# Reshaping a minibinder for sigma-24

The surface this binder covers on RNA polymerase subunit sigma-24, from Alteromonadaceae, is built from several helices and a stretch of loop. It mixes aromatic and aliphatic side chains with polar and charged ones. The binder is a helical miniprotein of 79 residues. All structures and binding outcomes here come from computational prediction, not from measurement.

Target sequence: MFRQYRQTGDTAALSALYDQHSNNLYYYLLVMSDPITAADVTQKVWLKIIESCHDYQDKGRFQAWLFTIGHRMLIDEFRANKRWQADTDPDTLGAPLLTNIDTSDFHQLLKQLPFAQREAFSLQQEGFSLQDIATICSVPVETVKTRLRYARNTLRKHWKES

Starting binder: SSRRRRALRRVARRLLRYLRRNGVTGLTEEDAERLFRGFVMIFFDPEASDDEIIAFLESEEFAEIAEELVERILAAVNN

Folding the sequences together gives this model.
């Protein structure tokens, strides 16, 4: 099989972006939902990226753009009250579950947060700036700061009590 | 800042090595850094200065909290 025959610049660039970002996106979606929803939304996001590659106006912010798409698709999933029907195994079998550490007591602490606080905390955990979080969530920066303050206070209290 | 990031990474690598010696597998360095960064954010103001964060990471208070985190992780894996 010829390597030069199989690869183009576009294919290599897409593969590199996937390798670099997909695990971080999946982790964020997992914290905000469940393994089935996280796997489904991750796949849908990458299909959207492929379909919209001509529409992407790169301002040097691919990771923020990727997470904005993922965040929107997750919100749409929750608002439509749609979820994966549990009688099929393909998405469950195809969903990479991280180690027990990623589904451990720390994930349980995060899931105790209200959605908006968990969202802000999880995005900061991924390394996004306050401004990037504000853009992804479509809220003012001061709202992000308030959400992060409440999240931290709540998580500290639960950590001490657990 | 690069000072904060280096300090957090150093501690995360120490914790990951300890976890691996005690049978935790499949945790990448990236996943360990993410877990640890989130954990530190519980106990520390995200707007704190690099010097404040570094001092906290070097404190006995943090050492006790980190030991408790490790113990909880090992207990979860062993169940």

Each variant adds replacements to the current lead, initially the starting binder, and is compared with it. Replacements always refer to the binder.

## G26N/D31E/R72E

What happens when a loop glycine, a helix 2 aspartate and a helix 4 arginine change together?

Prediction: The variant is expected to be a weaker binder. R72 lies against target W159 and hydrogen bonds to its backbone and to target S162. The shorter, acidic E72 only grazes target H158 and W159, so those lost bonds are a plausible cause. N26 brushes target N100, and E31 finds no lasting partner.

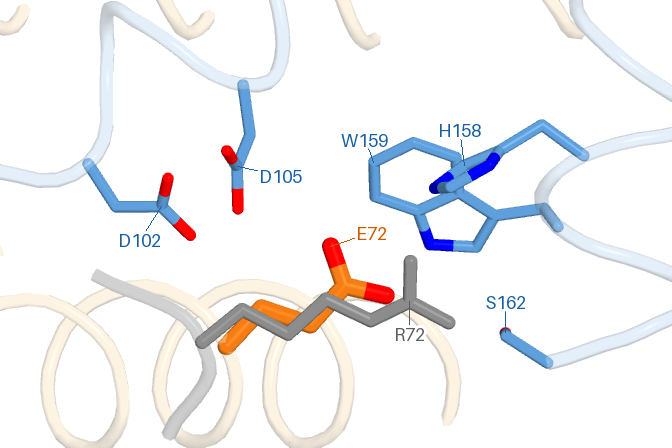
R72E near target W159 and S162, with the old side chain gray, the new one orange and target residues blue. The close-ups each come from a single predicted structure, whose polar contacts are dashed; a bond that most other predictions lack is treated as absent in the text.

## R34H/I42S/E68L

How does the binder fare with histidine and serine in helix 2 and leucine in helix 4?

Prediction: These replacements are predicted to destabilize the complex greatly, leaving its arrangement uncertain. In the lead, R34 hydrogen bonds to target N24 and forms a salt bridge with E126. I42 nestles against target F106, L155 and R156, and E68 touches target W159. Small, polar serine probably suits that largely nonpolar pocket poorly, though its effect is not isolated.

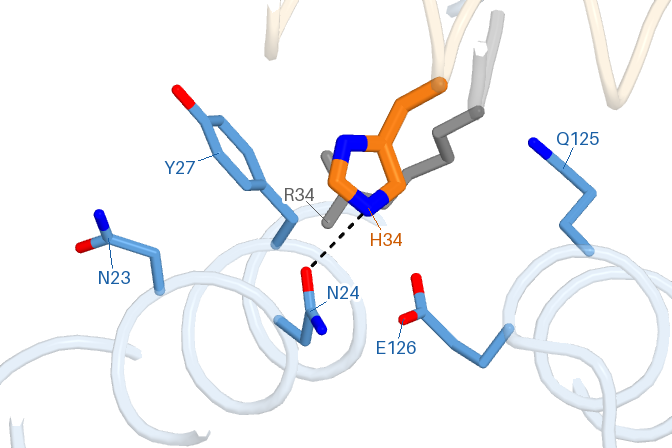
R34H with target N24, Y27, Q125 and E126.

## E30S/R37L/I42T

What do three replacements along helix 2 do?

Prediction: Binding is predicted to diminish sharply, and no reliable placement emerges. E30 normally hydrogen bonds to target N24, and R37 to the backbone of target Q125, a bond leucine's side chain cannot make. Threonine keeps the branching of I42 but brings a hydroxyl to a greasy site.

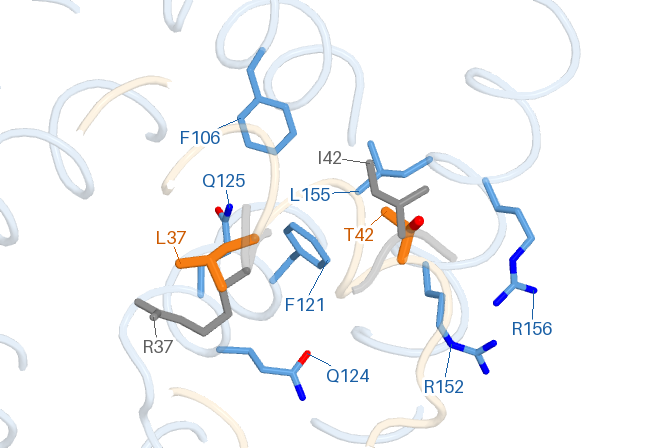
I42T and R37L with target F106, Q125, L155 and R156.

## L27Y/D45Y/E47Q

What if only the binder's loops change?

Prediction: The combination is computed to be highly unfavorable, with the binder's position unresolved. L27 rests on target I101, while D45 and E47 skim target R152 and K145. Removing acids beside these basic residues may matter, as may the tyrosines' bulk, but such light contacts do not settle the cause.

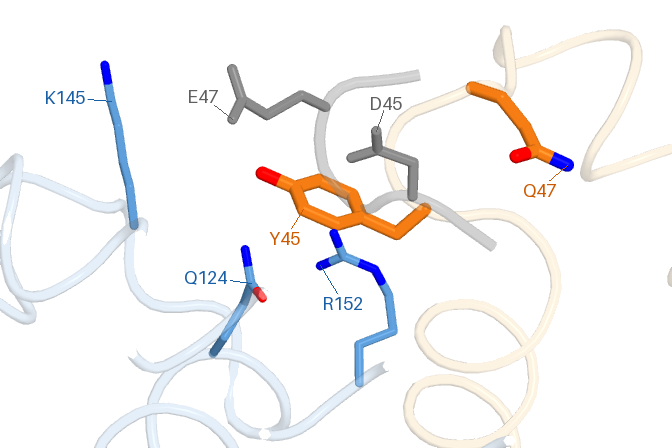
D45Y and E47Q with target Q124, K145 and R152.

## E30R/R37Q/I42V

How do arginine, glutamine and valine compare at these helix 2 positions?

Prediction: A weaker binder is expected. R30 keeps the bond to target N24 and adds a salt bridge with E126, and V42 still occupies the pocket, also touching target F121. However, Q37 loses the hydrogen bond to target Q125's backbone, and E68 slips off target W159. These losses may outweigh the gains.

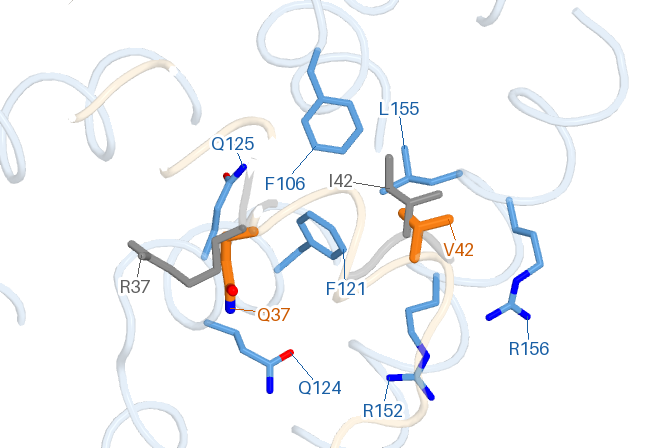
I42V and R37Q with target F106, F121, Q125 and L155.

## E30R/R37Y/I42E

And with tyrosine at 37 and glutamate at 42 alongside R30?

Prediction: This set is predicted to destabilize the complex severely, and its geometry cannot be trusted. Glutamate would put a charge where I42 meets target F106 and L155, which is probably costly. Tyrosine also displaces the arginine that bonds to target Q125.

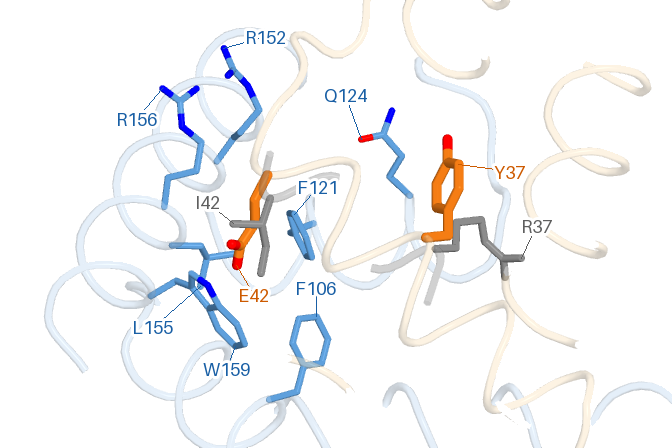
I42E and R37Y, laid onto the earlier design's pose, with target F106, Q124, L155 and R156.

## R34P/I73A/A76G

What follows from proline in helix 2 and smaller residues in helix 4?

Prediction: The variant is expected to be a far weaker binder, with no dependable docking. It gives up R34's polar network and trims I73, which leans on target I101. A76 has no regular target contact, but proline and glycine both tend to disrupt helices, so the fold may suffer too.

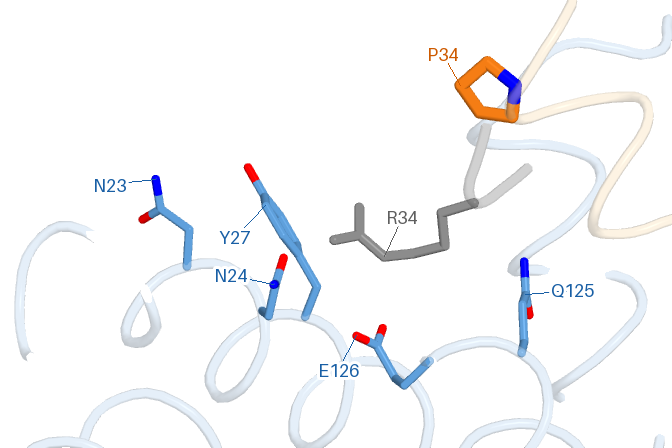
R34P with target N24, Y27, Q125 and E126.

## E30D/D31E/I54F

What comes of exchanging neighboring acids in helix 2 and placing phenylalanine in helix 3?

Prediction: The replacements are predicted to boost binding, and this variant becomes the current lead. D30 loses the bond to target N24, while the longer E31 now reaches target I101. Position 54 stays off the interface. The new contact may help, but D31E also appears in the earlier G26N/D31E/R72E without making it, so the credit remains shared.

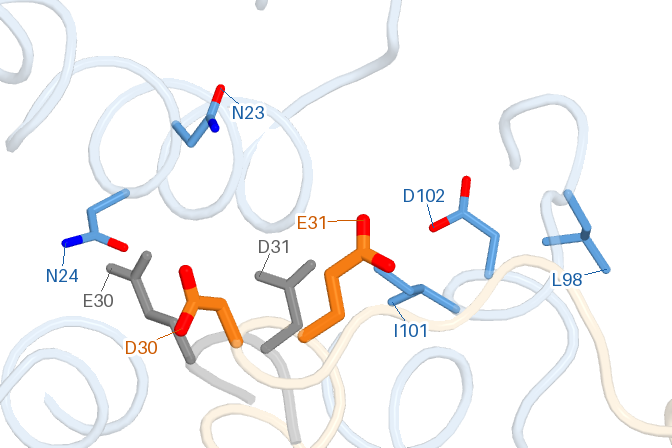
D31E and E30D with target N24, L98 and I101.

## E31D/M41A/E47R

How does the new lead respond to shorter side chains at 31 and 41 and a charge reversal at 47?

Prediction: A steep drop in binding is predicted, with no clear bound arrangement. Aspartate shortens the side chain that reaches target I101, and E47 only brushes target L130. Alanine removes most of M41, whose flexible chain lies across target F121, Q124 and Q125, probably leaving a gap.

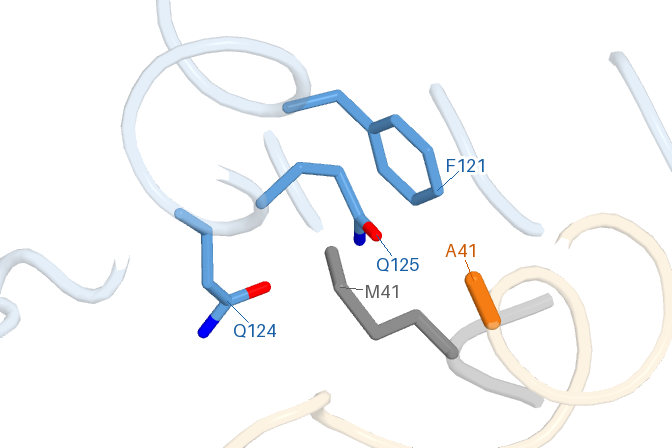
M41A with target F121, Q124 and Q125.

## R34K/R37K/I42Y

What is the effect of two lysines and a tyrosine in helix 2?

Prediction: The result is computed to be strongly unfavorable, and the binding mode is unclear. Lysine retains the charge of R34 and R37 but lacks the branched guanidinium group that can bond around target Q125 and E126. Tyrosine may also be too bulky for the I42 pocket.

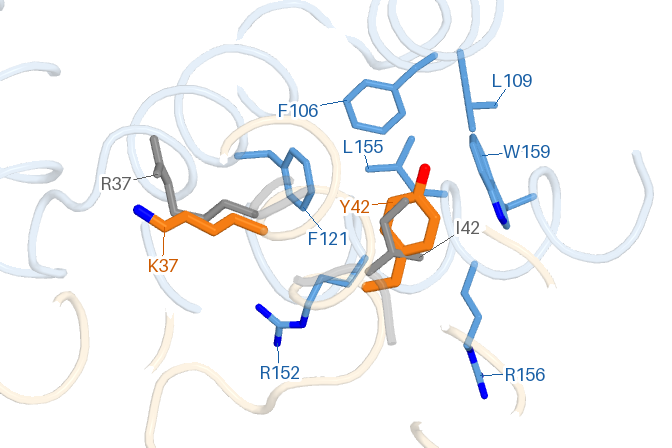
I42Y and R37K with target F106, F121, L155 and R156.

## E31I/R37Y/V77G

What about isoleucine and tyrosine in helix 2, with glycine near the binder's end?

Prediction: This variant is expected to bind much more weakly. Although hydrophobic, I31 fails to keep the contact with target I101. Y37 rests against target Q125 but loses the backbone hydrogen bond. G77, like the valine before it, stays off the target, though it could loosen helix 4. A new salt bridge from E47 to target K145 apparently does not compensate.

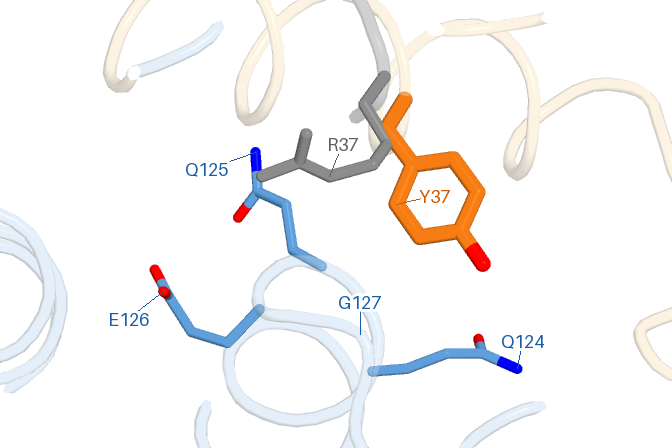
R37Y with target Q124, Q125 and E126.

## G38P/L69F/R72A

How do proline at 38, phenylalanine at 69 and alanine at 72 affect the complex?

Prediction: They are predicted to destabilize it markedly, leaving the binder's placement in doubt. G38 sits close to target F106, F121 and Q125, where proline could crowd the interface or kink helix 2. L69 and R72 both flank target W159, and alanine cannot supply R72's hydrogen bonds or its salt bridge in this lead with target D105.

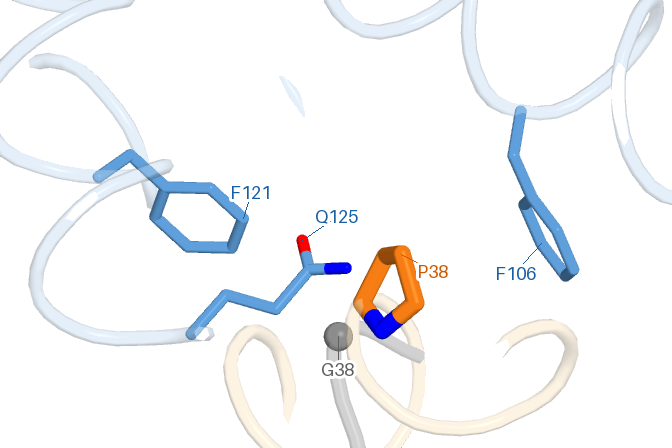
G38P with target F106, F121 and Q125.

## R34E/R37E/A76D

What happens with three additional acidic residues?

Prediction: Binding is predicted to diminish greatly, with no convincing docked structure. R34 pairs with target E126 and R37 donates a hydrogen bond to target Q125's backbone. Glutamates can do neither and may be repelled by E126. A76 only grazes target T103.

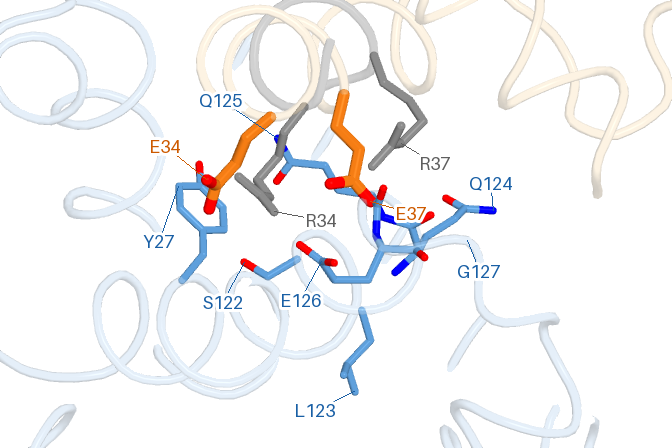
R34E and R37E, laid onto the earlier design's pose, with target Y27, Q125 and E126.

## R34Y/F39V/I53F

How do tyrosine and valine in helix 2 combine with phenylalanine in helix 3?

Prediction: The variant is expected to be a stronger binder and becomes the current lead. Y34 gives up arginine's links to target N24 and E126 but retains Y27 and Q125. Its ring also reaches target I101 and H107, with a hydrogen bond to the latter. V39 keeps target W159 and adds F106, while position 53 stays off the target.

Elsewhere, G26 gains a backbone bond to target N100, and D45 settles against target R152. A closer fit is a reasonable inference, though no single replacement can be credited.

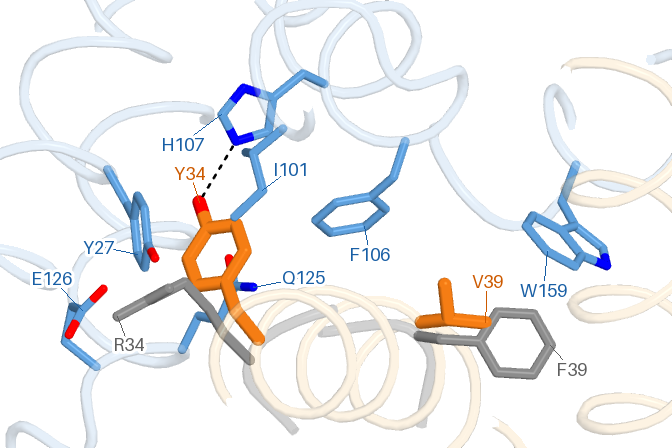
R34Y and F39V with target Y27, I101, F106, H107 and W159.

## R5D/E31K/E68Y

What results from charge reversals in helices 1 and 2 and tyrosine in helix 4?

Prediction: These changes are computed to be very unfavorable. K31 contacts target Y27 instead of I101, Y34 loses both of those residues, and G26's bond to target N100 disappears. Position 5 remains off the interface and Y68 still touches target W159, which suggests the disturbance centers on position 31.

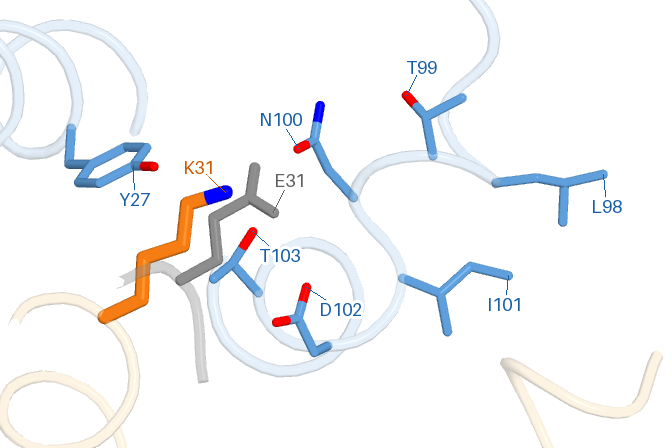
E31K with target Y27, N100 and I101.

## The final design

The best design overall carries E30D/D31E/I54F and R34Y/F39V/I53F. It is predicted to bind far more strongly than the starting binder, with a confidently modelled interface.

Final binder: SSRRRRALRRVARRLLRYLRRNGVTGLTEDEAEYLFRGVVMIFFDPEASDDEFFAFLESEEFAEIAEELVERILAAVNN

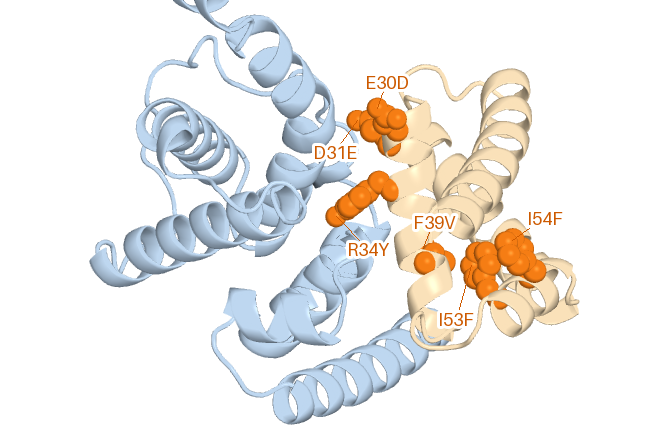
The whole final complex, with the target pale blue, the binder pale orange and side chains that differ from the start as orange spheres.

## What this target wants

The predictions favor a hydrophobic face on helix 2: L35 and V39 against target F106, M41 against F121, I42 against F106 and L155, and F43 against R156 and W159. From helix 4, E68, L69 and R72 also surround target W159, with the arginine supplying hydrogen bonds.

Around this core, they favor glutamate at 31 beside target I101, a hydrogen-bonding aromatic at 34 beside H107, arginine at 37 for Q125's backbone, and aspartate at 45 for a salt bridge with R152.

They disfavor polar or bulky residues at 42, trimming M41, replacing R37 or R72, lysine at 31, and proline within helix 2. Since every variant combines replacements, each of these preferences is an inference from the modelled contacts and outcomes.